User: Which surface of this thioredoxin, from an unclassified Nitrospirota bacterium, does the antibody Fv cover?

Target: MKFFEILKKNAGANGKSNEITIINVDDHTFRTEVVQSDLPVLAYLWAEWCPSCIRQSKVIDEIAGTVSQKMRIVKINVDQSRQIVQLYSIRSIPTILLIRNGLELKRMVGCKSKRAIIKIVKQSLPVINFSATPALEDQLP

Starting Fv: VH: EVQLQQSGAELVKPGASVKLSCTASGFTITDYAMHWVKQRPEKGLEWIGRIYTRVGDIKYDPKFQDKATITADTSSNTAYLQLSSLTSEDTAVYYCAGGEHFELDYWGQGTTLTVSS VL: DIQMTQSPASLSASVGETVTITCRASGNLDDKLAWYQQKQGKSPQLLVYNVDKLADGVPSRFSGSGSGTQYSLKINSLQPEDFGSYYCQHGGIFTLTFGGGTKLEIK

In silico complex, binder last:
């Protein structure tokens, strides 16, 4: 939770208007943030007791720094999200869902590379673009 | 060498409570989940629950939610299973096991609990 | 929740034979499937995890396979020490579930 609380704070700082804010979602906020979203949603399911989820979370952060404003990215802690886990029949973590209007379009089970995730997103939603320049790698002379 | 040493056999009356212990050596219980498993004759293995002390997470099978209480003492490297309101259905061998969340790598020797009037 | 059906419930075989035990799930397990061996009067021991990964010290005559809802444990060239009970187990996000077990007896 502390890692995601830090991300939430930084997103609220409004320092980078063209970057996507990663939102933590649970059973209480799912309808508002995911089902009622006008944008397709990349949902990342995780838990604190899941070591491979730490590696996967870093990949999700990298994607958030490069993806266009035409997609929403959310992180869902399964321990606060039993209804979401039941709704999508989640059997293991880490898991990534691509969702539009609450409907699952794609499912990625296990730890996935940035390239693999981007490939699946582009195949399903060709309008979504990804920057080639990492946000943390600024212009250095 | 990893070992899980469980407390000795228990003979208790219906309605009582019992607290079983499992002391780990060769690893620290904060590094692993500590699970409890029930085995009655001819009933196979039933997972009761587990504690993951590193993050303070405890999970139970719903069948045991009101029967079992899992705790741990990291200073003594020991996990505990408390069973309340004992009935004859609680007569079983109880195993502790250490592992990750999804599977049970190391097993204790088992503790026989007999509930008899 | 996931229900696990293990078959056969009992099996008789001779030393040197090859046997297969199956485990069927009510839903996709996403490869979170393990196998355990329990010899008479002993604690269970992990044999296989994540469908087909052998635990440390497990002989290569044991192999796991499967995907989705159907999984198998194969024991090639049975040895006298292989007789006992075998359990499949699904590791769910909130709970773990064992199959009903298979008793492997000497013919």
């Amino acid at each position: 939770m502390k890692f995601f609380e830090i991300l939430k704070k930084n997103a609220g700082a409004n320092g980078k208007s063209n970057e996507i804010t990663i939102i933590n979602v649970d059973d209480h906020t799912f309808r508002t943030e995911v089902v009622q979203s006008d944008l397709p949603v990349l949902a990342y399911l995780w838990a604190e007791w899941c070591p491979s989820c730490i590696r996967q979370s870093k990949v999700i952060d990298e994607i958030a720094g490069t993806v266009s404003q035409k997609m929403r990215i959310v992180k869902i802690n399964v321990d606060q999200s039993r209804q979401i886990v039941q709704l999508y029949s989640i059997r293991s973590i880490p898991t990534i869902l691509l969702i539009r209007n609450g409907l699952e379009l794609k499912r990625m089970v296990g730890c996935k590379s940035k390239r693999a995730i981007i490939k699946i997103v582009k195949q399903s939603l060709p309008v979504i673009n990804f920057s080639a320049t990492p946000a943390l790698e600024d212009q250095l002379p | 060498e990893v070992q899980l040493q469980q407390s000795g056999a228990e003979l208790v009356k219906p309605g009582a409570s019992v607290k079983l212990s499992c002391t780990a050596s060769g690893f620290t219980i904060t590094d692993y989940a500590m699970h409890w498993v029930k085995q009655r004759p001819e009933k196979g293995l039933e997972w009761i629950g587990r504690i993951y002390t590193r993050v303070g997470d405890i999970k139970y099978d719903p069948k045991f939610q009101d029967k079992a209480t899992i705790t741990a003492d990291t200073s003594s490297n020991t996990a505990y299973l408390q069973l309340s309101s004992l009935t004859s259905e609680d007569t079983a061998v109880y195993y502790c096991a250490g592992g990750e969340h999804f599977e049970l790598d190391y097993w204790g020797q088992g503790t026989t609990l007999t509930v008899s009037s | 929740d996931i229900q696990m059906t293990q078959s056969p419930a009992s099996l008789s075989a001779s030393v040197g034979e090859t046997v297969t035990i199956t485990c069927r799930a009510s839903g996709n397990l996403d490869d979170k499937l393990a196998w355990y061996q329990q010899k008479q009067g002993k604690s269970p021991q992990l044999l296989v995890y994540n469908v087909d990964k052998l635990a440390d010290g497990v002989p290569s005559r044991f192999s796991g396979s499967g995907s989705g809802t159907q999984y198998s444990l194969k024991i090639n060239s049975l040895q006298p020490e292989d007789f006992g009970s075998y359990y499949c187990q699904h590791g769910g996000i909130f709970t773990l579930t064992f199959g009903g077990g298979t008793k492997l007896e000497i013919k």

Advisor: It covers the target's loop residues E48, W49, V78, D79 and I90 to I93, with helical R82 and V85 and strand residue V109. HC and LC mark the binder's heavy and light chains, each numbered sequentially. All structures and outcomes here are computed, not measured.

User: The first round combines HC D57->F, LC I93->L and LC F94->P. HC D57 sits near the like-charged target D79. In CDR-L3, I93 touches target W49, V78 and I90 to I93, while F94 touches V78, R82 and V85. What is the predicted effect?

Advisor: Impaired binding, with no reliable placement on the target. Disturbed CDR-L3 packing could be responsible, but no single mutation can be blamed.

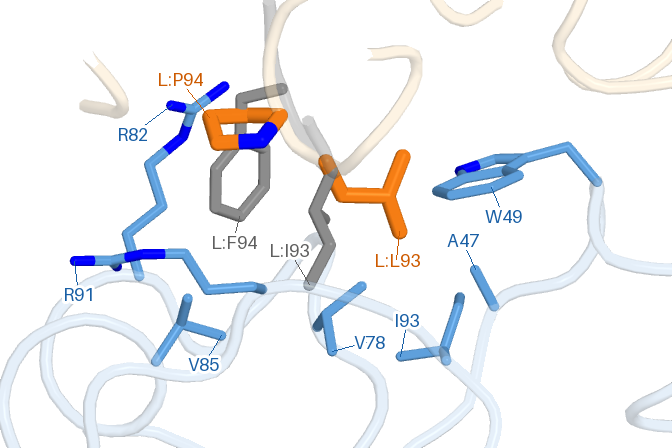
LC I93->L and F94->P overlaid on the parent's pose near target W49, V78 and R82, with old side chains gray, new ones orange and target residues blue. Throughout, dashed lines are the polar contacts of just the one model drawn; the description keeps to bonds found in a majority of the models.

User: How do HC Y52->E, HC D57->Y and LC L29->A together compare with the parent sequence? Y52 lies against target W49, D57 is near target D79, and L29 grazes target R91.

Advisor: Far behind in predicted binding, and the pose is uncertain. Glutamate may be a poor neighbor for tryptophan, though the effects are inseparable.

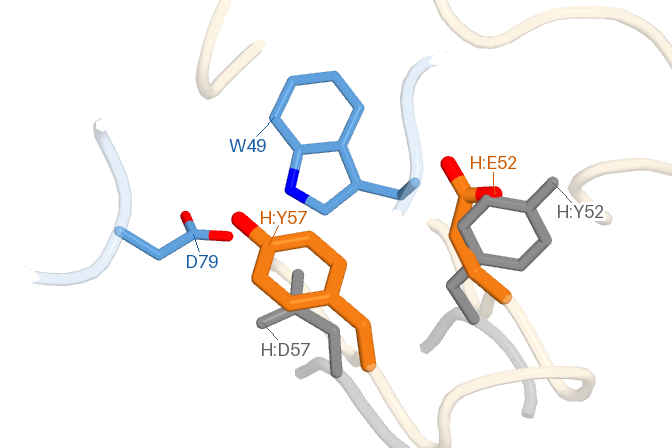
HC D57->Y and Y52->E with target W49 and D79.

User: Would LC L29->W, K32->V and I93->A bind less well? L29 brushes target R91, K32 meets target S92, and I93 spans W49, V78 and that loop.

Advisor: Yes, far less well in the prediction, with no dependable pose. Alanine probably leaves a gap, but the other mutations may contribute.

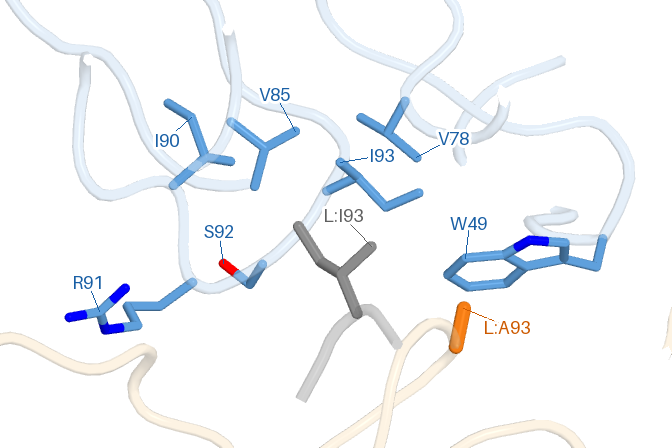
LC I93->A overlaid on the parent's pose, among target W49, V78 and I90 to I93.

User: With LC I93->Y alone, in that same largely hydrophobic spot, does predicted binding go down?

Advisor: Yes, sharply, and no convincing complex emerges. The site probably suits compact isoleucine better than a long aromatic ring.

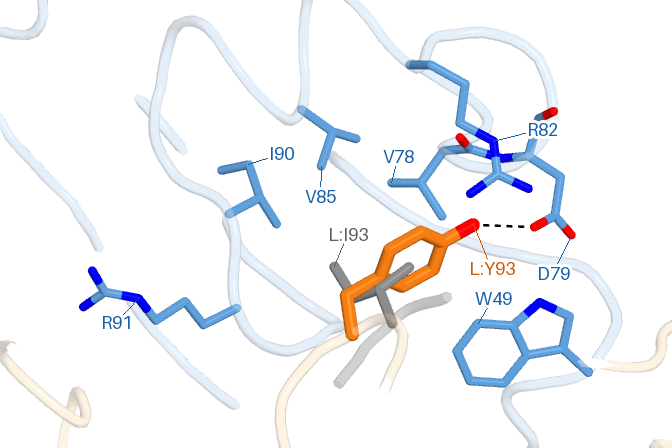
LC I93->Y with target W49, V78, I90 and R91.

User: LC N28, in CDR-L1, only skims target R91. Characterise LC N28->R.

Advisor: Improved predicted binding, so this variant becomes the parent sequence. R28 makes a backbone hydrogen bond to R91, which may steady the loop. That contact does not explain why arginine in particular helps.

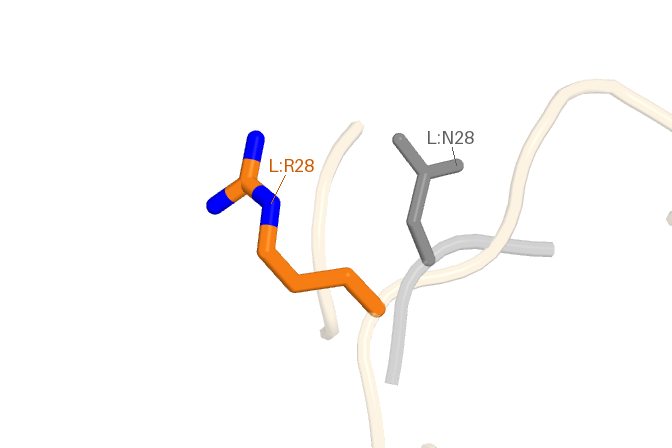
LC N28->R, with no target residue close enough to be drawn.

User: HC K59, in CDR-H2, rests on target W49 and forms a salt bridge with D79, close to the positive R82. How does HC K59->W stack up?

Advisor: Far behind the parent sequence in the prediction, with its placement unresolved. Tryptophan cannot form the salt bridge, and its bulk may crowd W49.

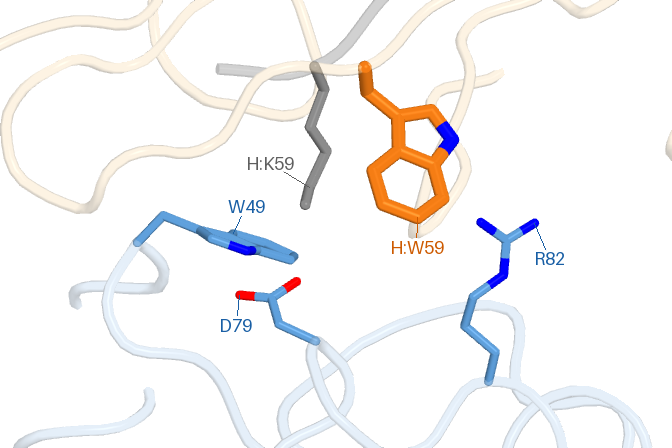
HC K59->W with target W49, D79 and R82.

User: LC D30 touches target R91 and V109 and hydrogen-bonds to S92. Would LC D30->P weaken binding?

Advisor: Yes, predicted binding is much weaker. Proline touches R91 and S92 but loses the hydrogen bond and the V109 contact, suggesting that the carboxylate matters.

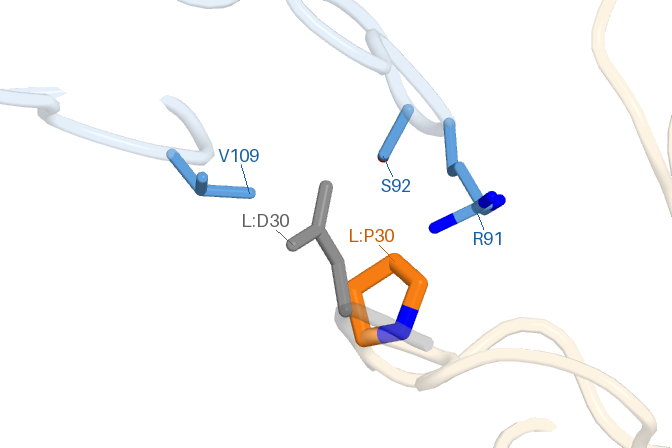
LC D30->P with target R91, S92 and V109.

User: In the parent sequence carrying LC R28, LC I93 contacts target W49, V78 and I90 to S92. Does LC I93->Y lower predicted binding here?

Advisor: Yes, steeply, again without a trustworthy pose. The ring seems to fit poorly in either background.

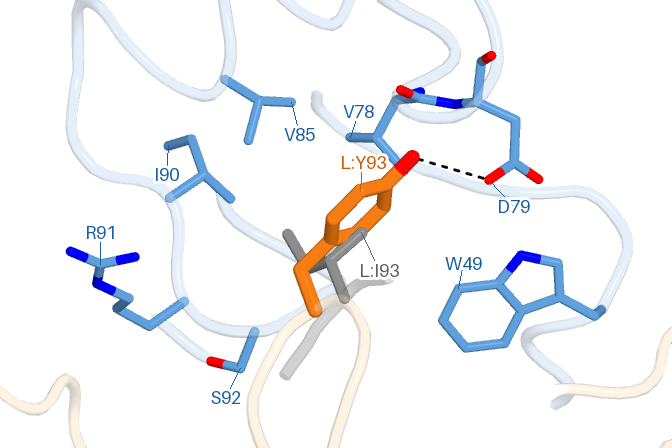
LC I93->Y with target W49, V78 and I90 to S92.

User: LC G92, in CDR-L3, makes slight contact with target R91. What does LC G92->D do?

Advisor: It greatly impairs predicted binding. Aspartate forms a salt bridge with R91, and LC I93 and F94 gain contacts, including a backbone hydrogen bond from I93 to R91. However, HC K59 and H101 leave target W49, and K59 loses its bridge to D79. The new pairing appears to shift the binder at the heavy chain's expense.

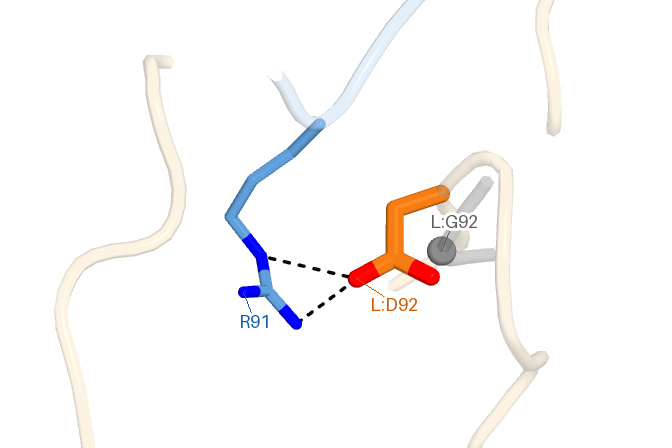
LC G92->D with target R91.

User: HC R50 lies at the fringe of target W49. Where does HC R50->F stand against the parent sequence?

Advisor: Far behind in computed binding, with no settled pose. So light a contact does not explain this; arginine may support the surrounding loops.

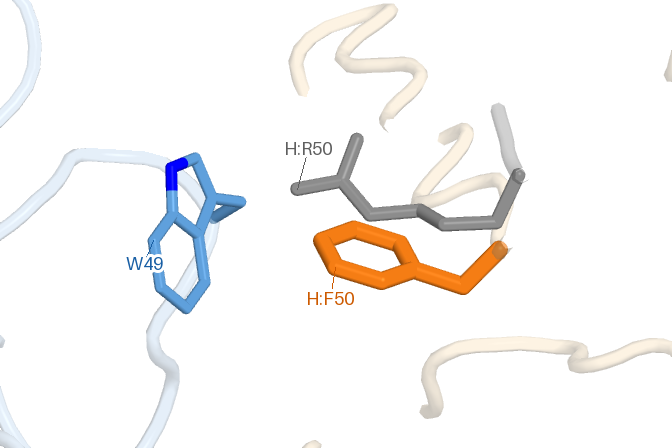
HC R50->F with target W49.

User: Would LC D30->K bind less well, replacing the aspartate that touches target R91 and V109 and bonds to S92?

Advisor: Yes, the prediction is far worse and the docking uncertain. Like proline, lysine removes the carboxylate, and its positive charge may also repel R91.

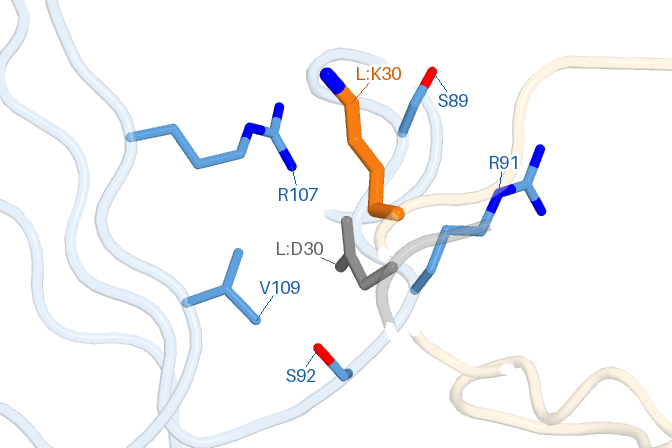
LC D30->K with target R91, S92, R107 and V109.

User: LC F94 lies against target V78, R82 and V85. After LC F94->I, does predicted binding fall?

Advisor: Yes, a long way, and no clear binding mode remains. Isoleucine is hydrophobic too, so the patch probably needs the ring's breadth.

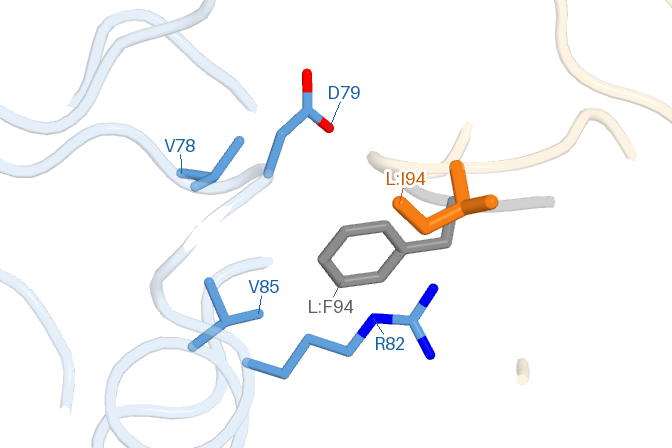
LC F94->I with target V78, D79, R82 and V85.

User: Characterise HC Y52->V, where the CDR-H2 tyrosine leans on target W49.

Advisor: Improved predicted binding, and the mutation joins the parent sequence. Valine still contacts W49. A small nonpolar group may fit more comfortably there, although the contacts alone do not show why.

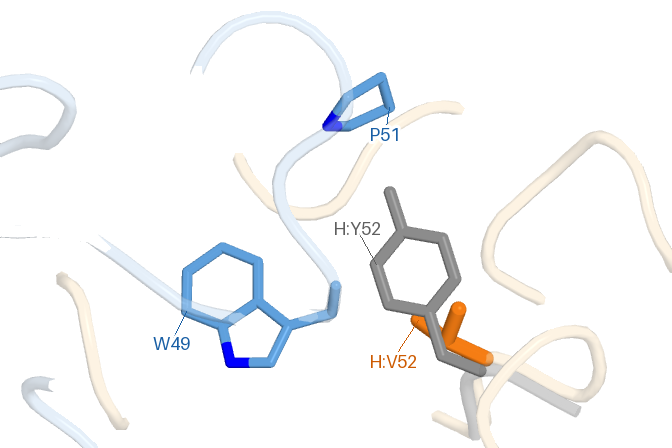
HC Y52->V with target W49 and P51.

User: How do HC F102->Y, HC D105->P and LC L29->I compare as a set? In CDR-H3, F102 touches target W49 and D105 has no lasting contact, while L29 grazes target R91.

Advisor: Ahead of the parent sequence in predicted binding, so all three carry forward. Y102 trades W49 for target S92 and hydrogen-bonds to the backbone of target I93. LC D30 gains packing with S92 and a bond to its backbone. P105 stays out of steady contact, and I29 still grazes R91. The added bonds plausibly help, but no mutation earns the credit alone.

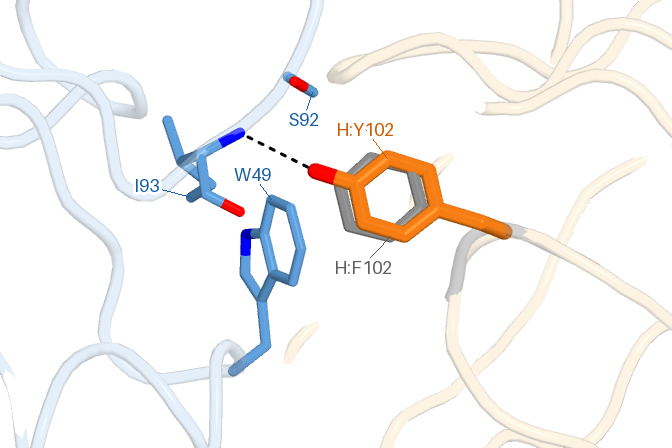
HC F102->Y with target W49, S92 and I93.

User: HC V55, in CDR-H2, touches target E48 and W49. Would HC V55->Y bind less well?

Advisor: Yes, it is predicted to. Tyrosine keeps both contacts, but LC D30 loses target R91 and its bond to the S92 backbone. The larger ring may tilt the binder.

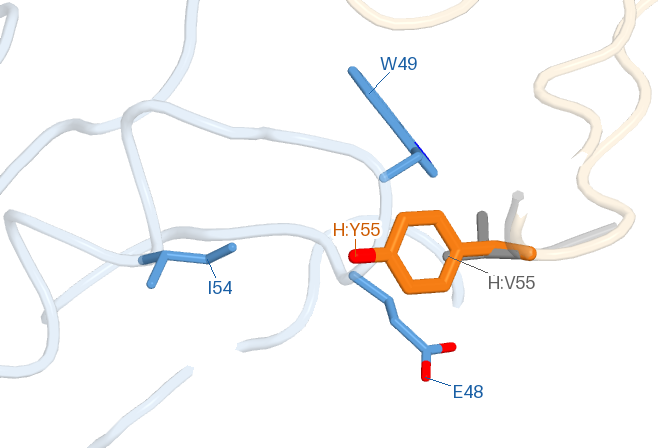
HC V55->Y with target E48, W49 and I54.

User: HC Y102 meets target S92 and bonds to the target I93 backbone. Does HC Y102->L reduce predicted binding?

Advisor: Yes, it goes down. Leucine makes no persistent target contact, and LC D30 loses its bond to the S92 backbone. Tyrosine's reach and hydroxyl probably help secure this loop.

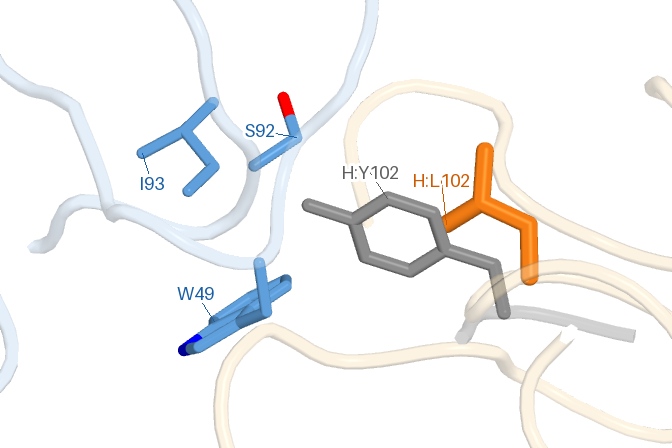
HC Y102->L with target W49, S92 and I93.

User: Which design is best overall, and what does this target want?

Advisor: The best carries HC Y52->V, F102->Y and D105->P with LC N28->R and L29->I. It is predicted to bind far better than the start, through a confidently modelled interface.

Final Fv: VH: EVQLQQSGAELVKPGASVKLSCTASGFTITDYAMHWVKQRPEKGLEWIGRIVTRVGDIKYDPKFQDKATITADTSSNTAYLQLSSLTSEDTAVYYCAGGEHYELPYWGQGTTLTVSS VL: DIQMTQSPASLSASVGETVTITCRASGRIDDKLAWYQQKQGKSPQLLVYNVDKLADGVPSRFSGSGSGTQYSLKINSLQPEDFGSYYCQHGGIFTLTFGGGTKLEIK

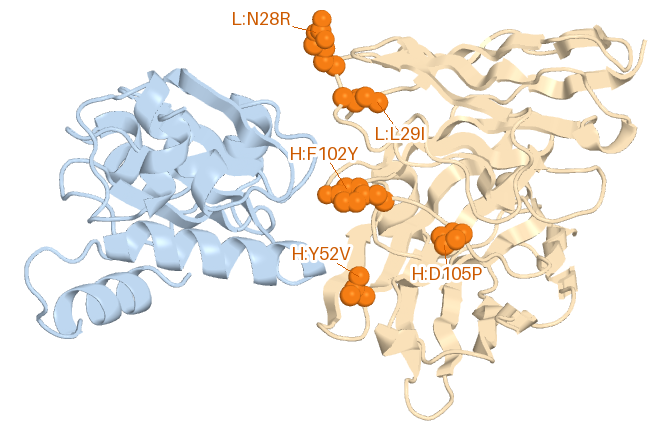
The final complex, with the target pale blue, the binder pale orange and side chains that differ from the start as orange spheres.

The predictions favor surrounding target W49 with small nonpolar valines at HC 52 and 55, alongside HC H101 and HC K59, whose positive charge pairs with target D79. They favor isoleucine at LC 93 between target W49, V78 and I90, and phenylalanine at LC 94 against V78, R82 and V85. Along the target's R91 to I93 loop, they favor hydrogen bonds from LC R28, LC D30 and HC Y102.

They disfavor aromatic replacements at HC 50, 55 and 59 or LC 93, aliphatic ones at LC 94 or HC 102, and losing the LC D30 carboxylate. They also favor leaving LC G92 alone, since a new salt bridge there comes with lost contacts at target W49 and D79.